# Mutating a minibinder against a HIT domain-containing protein

Target, a HIT domain-containing protein: MNCVYCGNLEIKERAIMKNDLAFAFLTNIPITPGHTLISPLRCIKTMEELSKRELEDIMNMRTILCAGLKKLYGEEGFNFAWNEGEMAGQSVPHFHLHIVPRKEGDSGIREYEPRKFLYRPGSREKTPESELAKMAEEIKIALDENYG

Starting minibinder: NDDYDLEEEVIEYDNQKDLDTKAFIDIFLDIRPAVRKKLKEVLDKYGDDLLDFSHQVIINDDGKGRVKVYIFYIYRRR

Modelled complex:
């Protein structure tokens, strides 16, 4: 089964980076600017299915992305999140780690509203694909300056 | 009409250390068995009346690495 993340067809223009077992791209319904997703290349639904190597690759990619996002947007911190199951808000059946840049005064929803944080369908407007493509390119440039 | 209940439970980890790659991996690996244990408890209690079991993990990296695992389940009320 091909989900919207597999093959990068649906996310091509908002893709940021890829390593041996994982890839990163911008969500089209961000909580804050720079809201990024990291998924394993393998199409698996649950955190239980992740191998240790996949987890290591995802978390290494997280570190690289957070450094670049902090450089580009000046974030003071991040929320990290994932959902498993439709009731929790997993709308795409492919595991993905959310990286949500946060700074004081930002307009994004806070984690203390758990069912609304990632779950509420239709709660956020889609960001135009052309804007996402521009943001993805800016992030790629910031990552190249760090890791070159 | 069948009546259903939605339950929300939270498991909290109060991590006072910076959330580097190793710490994040350790937290992730701790969450898997905690969720598995809770699923077993809910299945033992509700059996065939359990209709859905889901979870959401939120990690706040504001210098303290606070972790919350929200567990959601729906079961048929008898």
């Amino acid at each position: 089964m091909n989900c919207v993340y597999c093959g990068n067809l649906e996310i091509k223009e908002r893709a940021i980076m890829k390593n041996d077992l994982a890839f990163a791209f911008l969500t089209n319904i961000p909580i804050t600017p720079g809201h990024t997703l990291i998924s394993p290349l393998r199409c698996i639904k649950t955190m239980e299915e992740l191998s240790k190597r996949e987890l290591e690759d995802i978390m290494n990619m997280r570190t690289i992305l957070c450094a670049g996002l902090k450089k580009l947007y000046g974030e003071e911190g991040f929320n990290f999140a994932w959902n498993e199951g439709e009731m929790a808000g997993q709308s795409v059946p492919h595991f993905h780690l959310h990286i949500v840049p946060r700074k004081e005064g930002d307009s994004g929803i806070r984690e203390y509203e758990p069912r609304k944080f990632l779950y509420r369908p239709g709660s956020r407007e889609k960001t135009p694909e052309s804007e996402l493509a521009k943001m993805a390119e800016e992030i790629k440039i910031a990552l190249d300056e760090n890791y070159g | 009409n069948d009546d259903y209940d939605l339950e929300e439970e939270v498991i909290e980890y109060d991590n006072q250390k910076d959330l580097d790659t190793k710490a994040f991996i350790d937290i992730f690996l701790d969450i898997r068995p905690a969720v598995r244990k809770k699923l077993k408890e809910v299945l033992d209690k509700y059996g065939d009346d359990l209709l859905d079991f889901s979870h959401q993990v939120i990690i706040n990296d504001d210098g303290k690495g606070r972790v919350k695992v929200y567990i959601f389940y729906i079961y048929r009320r008898r």

All structures and binding outcomes here were computed, not measured.

## Trial 1

With S54A and Q56M, the binder's predicted hold on the target tightened. Both sit on its second strand. A54 kept serine's contacts with target G85, M87 and A88. M56 gave up glutamine's hydrogen bonds to target N83 and the P114 backbone, packing instead against N83, A88, P114 and L118. This largely nonpolar patch plausibly suited methionine, though the mutations were not separated. The pair became the running best.

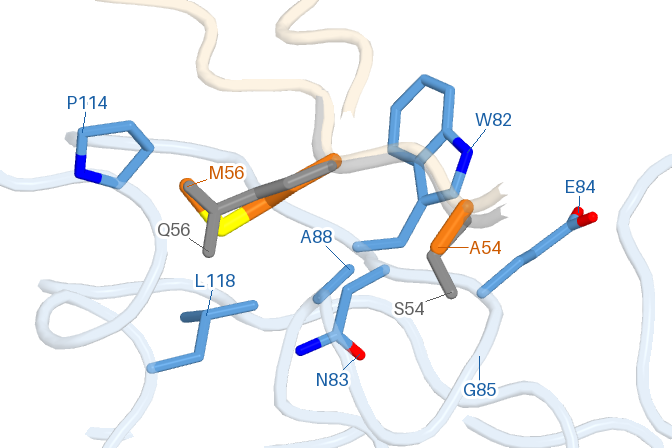
Binder Q56M and S54A near target N83, G85, A88, P114 and L118, with old side chains gray, new ones orange and target residues blue. In every panel, a dashed line is a polar contact in that particular model; the discussion ignores those that don't recur across predictions.

## Trial 2

The F24Y, L29F variant was predicted to bind less tightly than the running best. On the binder's helix, Y24 retained target M59, R62 and F80 but lost W82, while F29 added target K52 to its L55 contact. Binder L19 also lost its hold on target R62 and F80. Tyrosine's hydroxyl may have fitted poorly among mostly greasy neighbors.

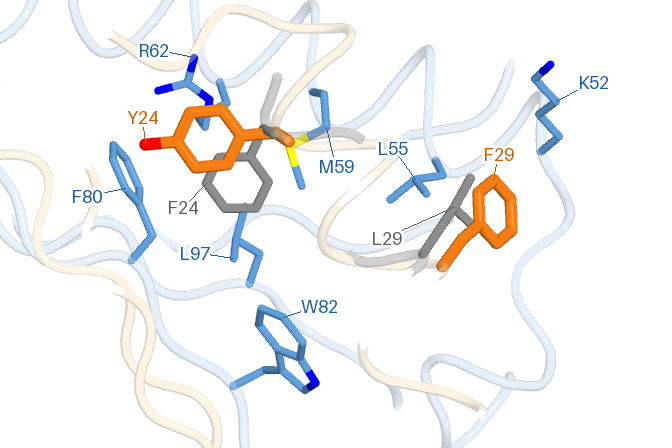
F24Y and L29F with target K52, L55, M59, R62, F80 and W82.

## Trial 3

Where I25N and D61L were made, predicted affinity slipped. Helix residue I25 had rested against target L55, E56 and M59, whereas asparagine only grazed L55 and M59. L61 preserved the backbone hydrogen bond to target F78 and the packing on F80, so lost hydrophobic contact at position 25 seemed the likelier cause.

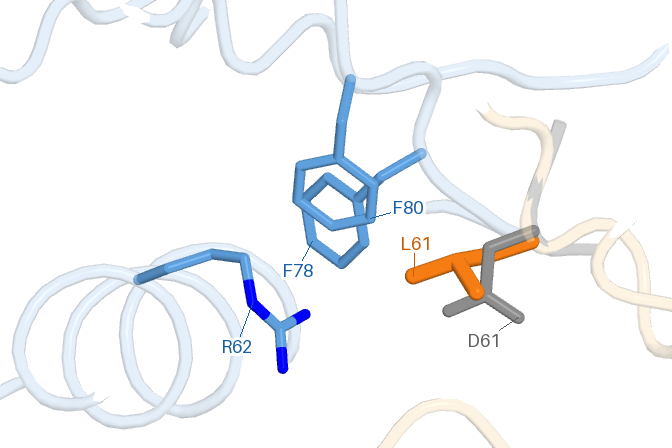
D61L beside target R62, F78 and F80.

## Trial 4

Carrying H55F and I74L, the binder was predicted to attach more firmly. On the second strand, F55 kept histidine's packing on target M47 and E84 and its backbone bond to E84. L74, on the third strand, eased away from target M87, and binder M56 gained target F117. Phenylalanine may have been a better partner for the nonpolar M47, but neither mutation was tested alone. Both were carried forward.

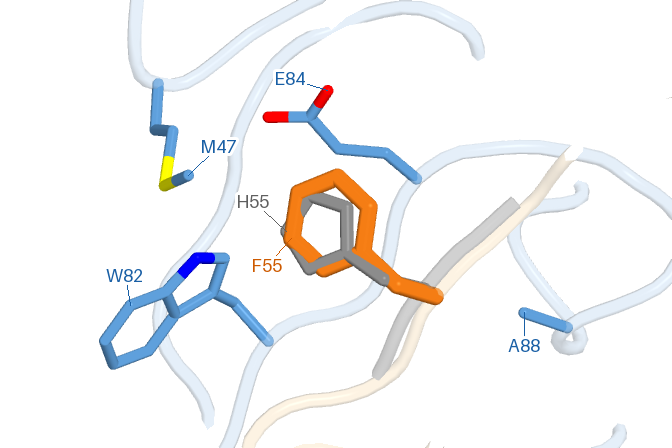
H55F among target M47, W82, E84 and A88.

## Trial 5

With D30K and M56Q, the modelled hold loosened. Helix position 30 had no lasting target contact either way. Q56 recovered its hydrogen bonds to target N83 and P114 but abandoned A88, F117 and L118. Even a new salt bridge from binder K68 to target E111 did not compensate, suggesting that position 56 benefited more from hydrophobic packing than from hydrogen bonding.

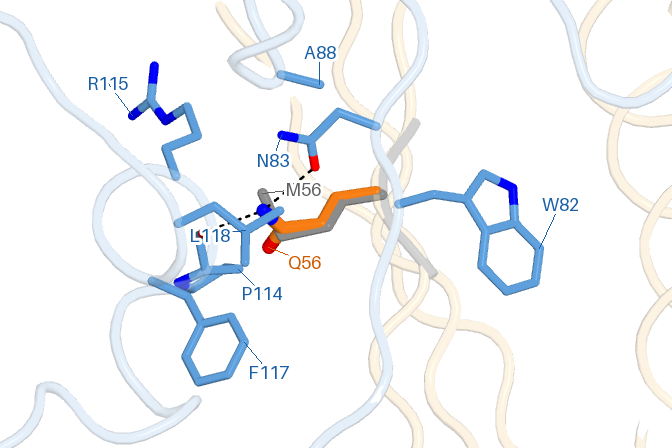
M56Q near target N83, A88, P114, F117 and L118.

## Trial 6

The F24H, I59R variant was predicted to bind far less tightly than the running best. It could not be placed reliably on the target, so its contacts were unknown. Binder F24 and I59 had both leaned on target F80, and putting polar or charged groups against that ring was probably costly.

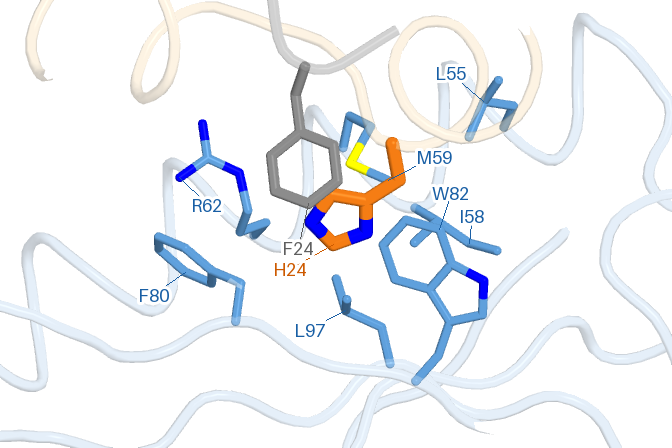
F24H, overlaid on the earlier design's pose, near target M59, R62, F80 and W82.

## Trial 7

Where L6M and D20E were made, computed affinity fell sharply. M6, on the first strand, kept target M87 and added R115, while loop position 20 still only brushed target R62. Binder N60 lost a hydrogen bond to target E111, but these small shifts did not explain so large a drop.

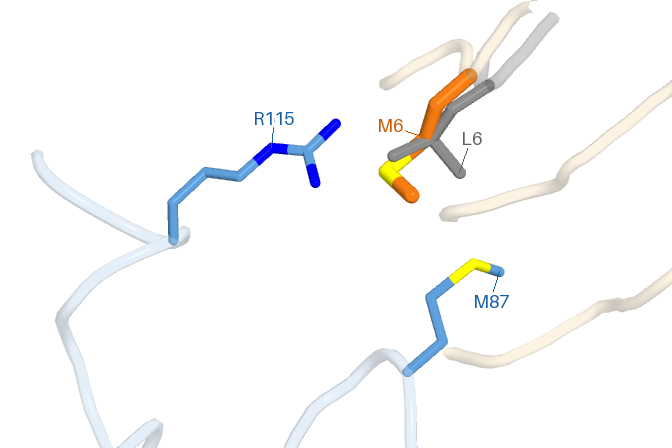
L6M next to target M87 and R115.

## Trial 8

Carrying E8V and F24M, the binder was predicted to grip more firmly. Position 8, on the first strand, went from skimming target P114 and R115 to skimming only R115. M24 kept target M59, R62 and F80, and binder T21 gained target N60. Like Y24 earlier, M24 lost target W82, so that contact looked dispensable. A flexible, nonpolar chain may simply have fitted better here, though E8V could have contributed. This became the running best.

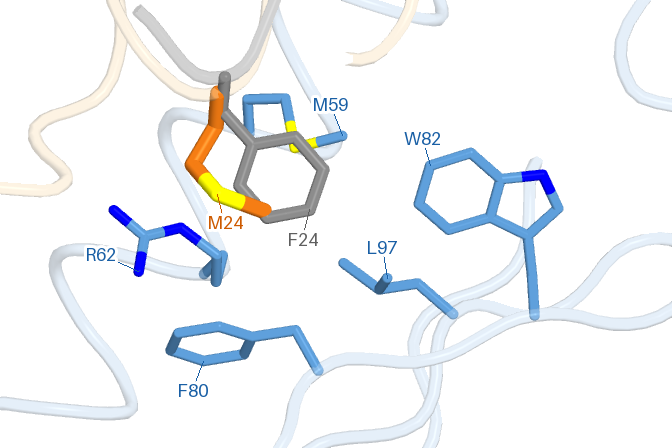
F24M with target M59, R62, F80 and W82.

## Trial 9

With M24F and M56Q, the predicted hold loosened greatly. F24 regained target W82, but Q56 held only target N83, giving up A88, F117 and L118. The loss exceeded that of trial 5, which also included M56Q, hinting that methionine was preferable at both positions.

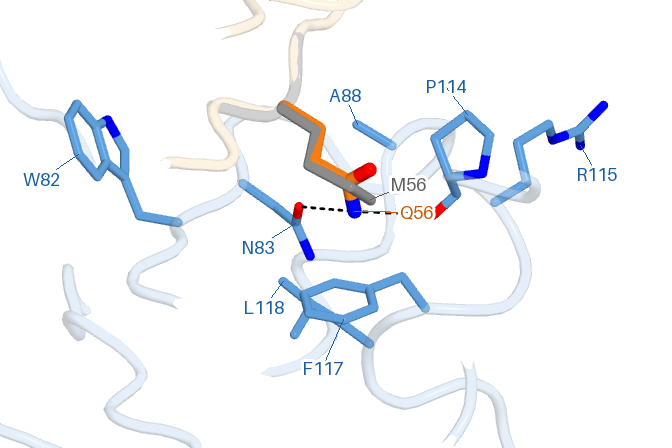
M56Q with target N83, A88, F117 and L118.

## Trial 10

The A54K, V57A variant was predicted to bind much more weakly than the running best. A54 had nestled against target G85, M87 and A88, whereas lysine only grazed E84 and G85, perhaps being too long for the spot. A57 kept its backbone bond and packing with target W82 but offered the ring less surface. Either mutation could have been responsible.

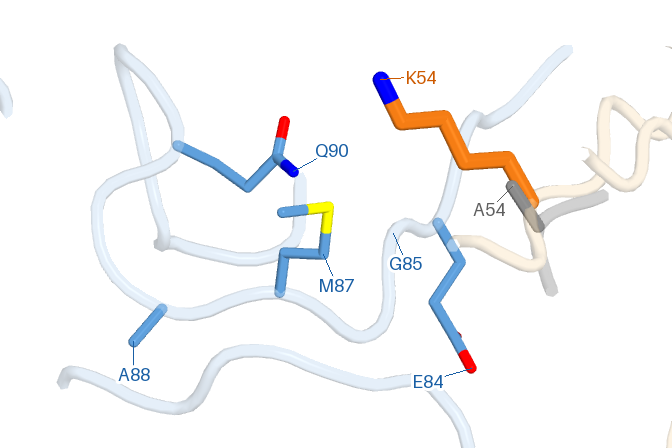
A54K near target E84, G85, M87 and A88.

## Trial 11

Where N60I and R66H were made, predicted affinity was roughly preserved. At second-strand position 60, isoleucine traded asparagine's hydrogen bonds to target N79 and E111 for packing on Y112, apparently an even exchange. Position 66 made no persistent target contact in either form. The running best stayed unchanged.

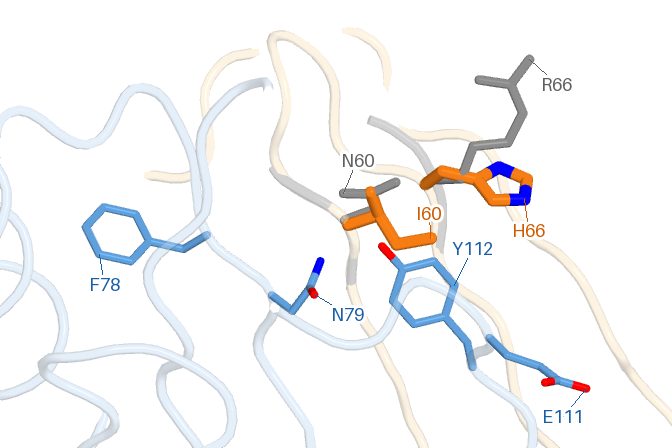
N60I and R66H, shown with target F78, N79, E111 and Y112.

## Trial 12

Carrying R32N and V57T, the binder was predicted to attach far less firmly, and no dependable bound structure emerged. From the helix, R32 had hydrogen-bonded to the backbone of target M47, E48 and L50, probably beyond asparagine's reach. Threonine resembles valine in shape but would bring a hydroxyl up to target W82. The two effects could not be separated.

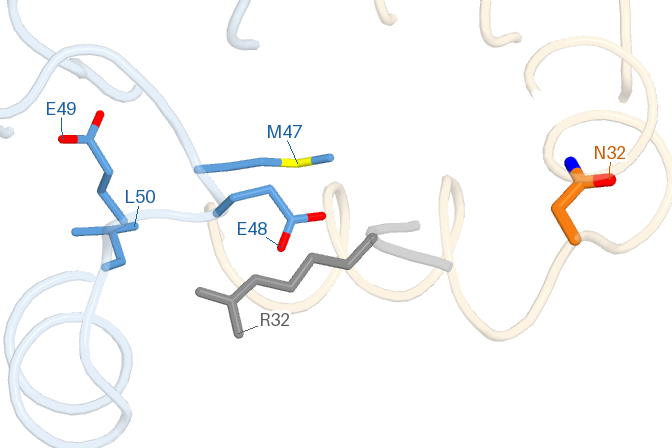
R32N, overlaid on the earlier design's pose, beside target M47, E48 and L50.

## Trial 13

With T21A and Y70A, the computed hold weakened. At helix position 21, alanine kept target M59 but lost N60 and threonine's hydrogen bond to T63. A70, on the third strand, still touched target P114, though without a ring to lay against it. Both truncations plausibly cost something.

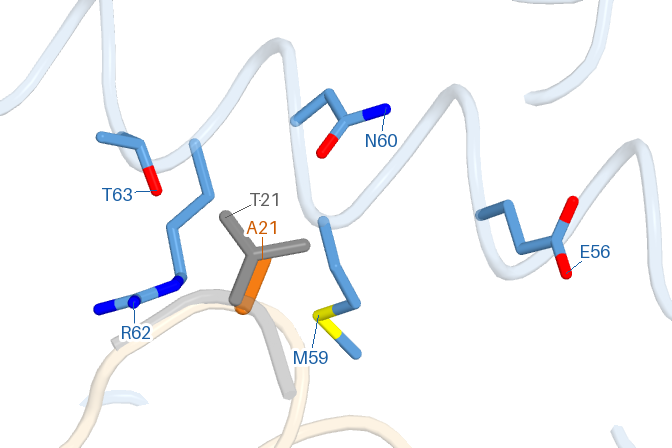
T21A facing target M59, N60 and T63.

## Trial 14

The L19H, F28Y variant was predicted to bind less tightly than the running best. H19, in a loop, kept the backbone hydrogen bond to target R62. Helix residue Y28 retained phenylalanine's pocket of target M47, L50, L55, M59, W82 and F95 and added a hydrogen bond to the M47 backbone. Binder V35 lost target M47, but the contacts gave no clear explanation.

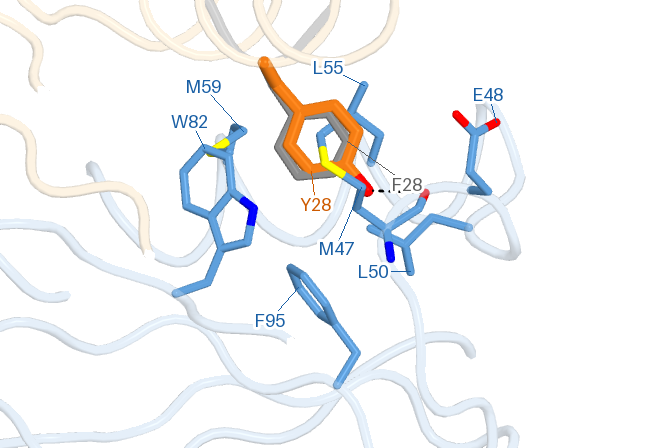
F28Y among target M47, L50, L55, M59, W82 and F95.

## Trial 15

Where F28Y and D52E were made, modelled affinity held about level. Y28 again bonded to the target's M47 backbone, while binder R32 lost its bonds to target M47 and L50. E52, on the second strand, touched target M87 just as aspartate had. Tyrosine therefore looked tolerable, making L19H the likelier liability in trial 14. Neither mutation was kept.

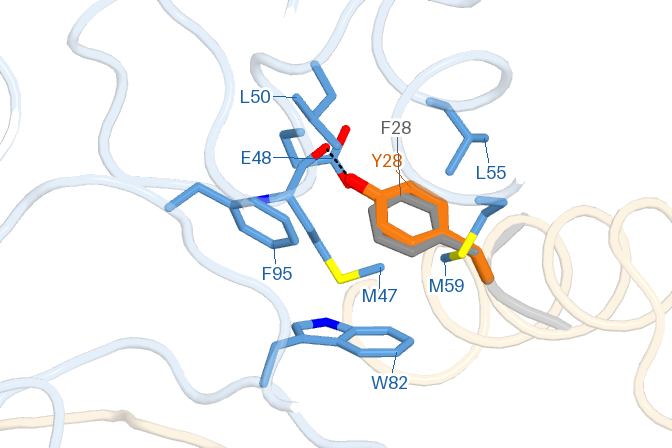
F28Y with target M47, E48, L50, W82 and F95.

## Trial 16

Carrying D52E and V57L, the binder was predicted to attach much less firmly. E52 still touched target M87, and L57 kept its backbone bond and packing with target W82. However, binder I31 lost W82, and binder R32 again lost target M47 and L50. Since D52E had appeared harmless in trial 15, V57L was the main suspect. Valine's compact, β-branched shape may have fitted where leucine's did not.

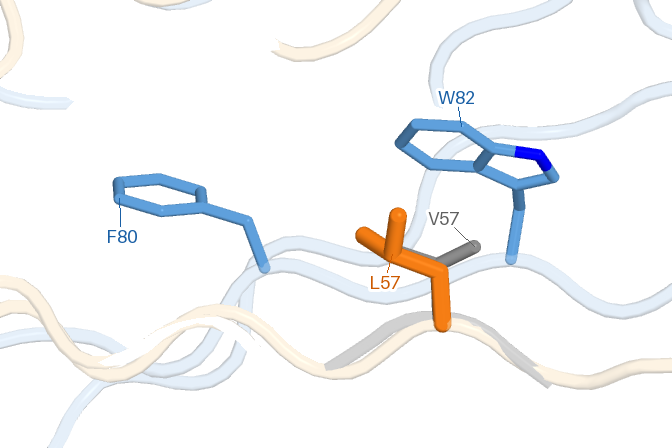
V57L against target F80 and W82.

## What this target wants from a binder

The best design came from trial 8. It carried E8V, F24M, S54A, H55F, Q56M and I74L, and was predicted to bind far better than the start.

Final sequence: NDDYDLEVEVIEYDNQKDLDTKAMIDIFLDIRPAVRKKLKEVLDKYGDDLLDFAFMVIINDDGKGRVKVYIFYLYRRR

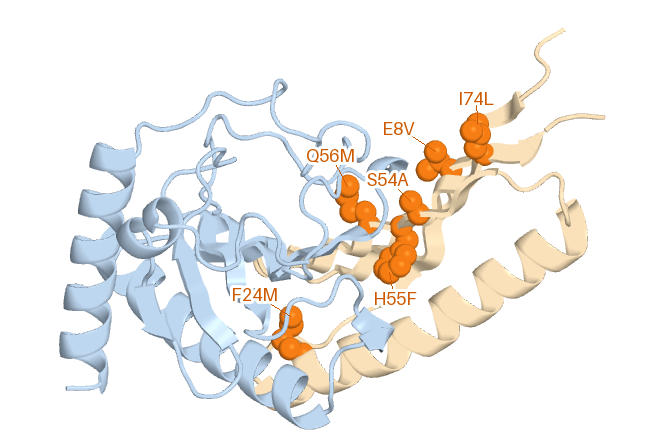
The final complex, with the target pale blue, the binder pale orange and mutated side chains as orange spheres.

The predictions favor a strand that pairs with the target's own, with binder positions 55, 57, 59 and 61 making backbone hydrogen bonds to target E84, W82, F80 and F78. Its preferred side chains are mostly nonpolar: a small one at 54, phenylalanine at 55, methionine at 56 reaching target F117 and L118, valine at 57 and isoleucine at 59.

On the binder's helix, they favor methionine at 24, isoleucine at 25 and an aromatic ring at 28, covering the target's hydrophobic face around M47, L55, M59, F80 and W82. Polar anchors flank this core, with binder T21 bonding to target T63, R32 to the backbone around target M47, and R36 forming a salt bridge with target E48.

Because mutations came in pairs, individual preferences remain inferences. The predictions argue against polar replacements at binder positions 24, 25, 56 and 59, a long charged chain at 54, shortening R32, and swapping V57 for alanine, threonine or leucine. Positions 52, 60 and 66 appear more forgiving.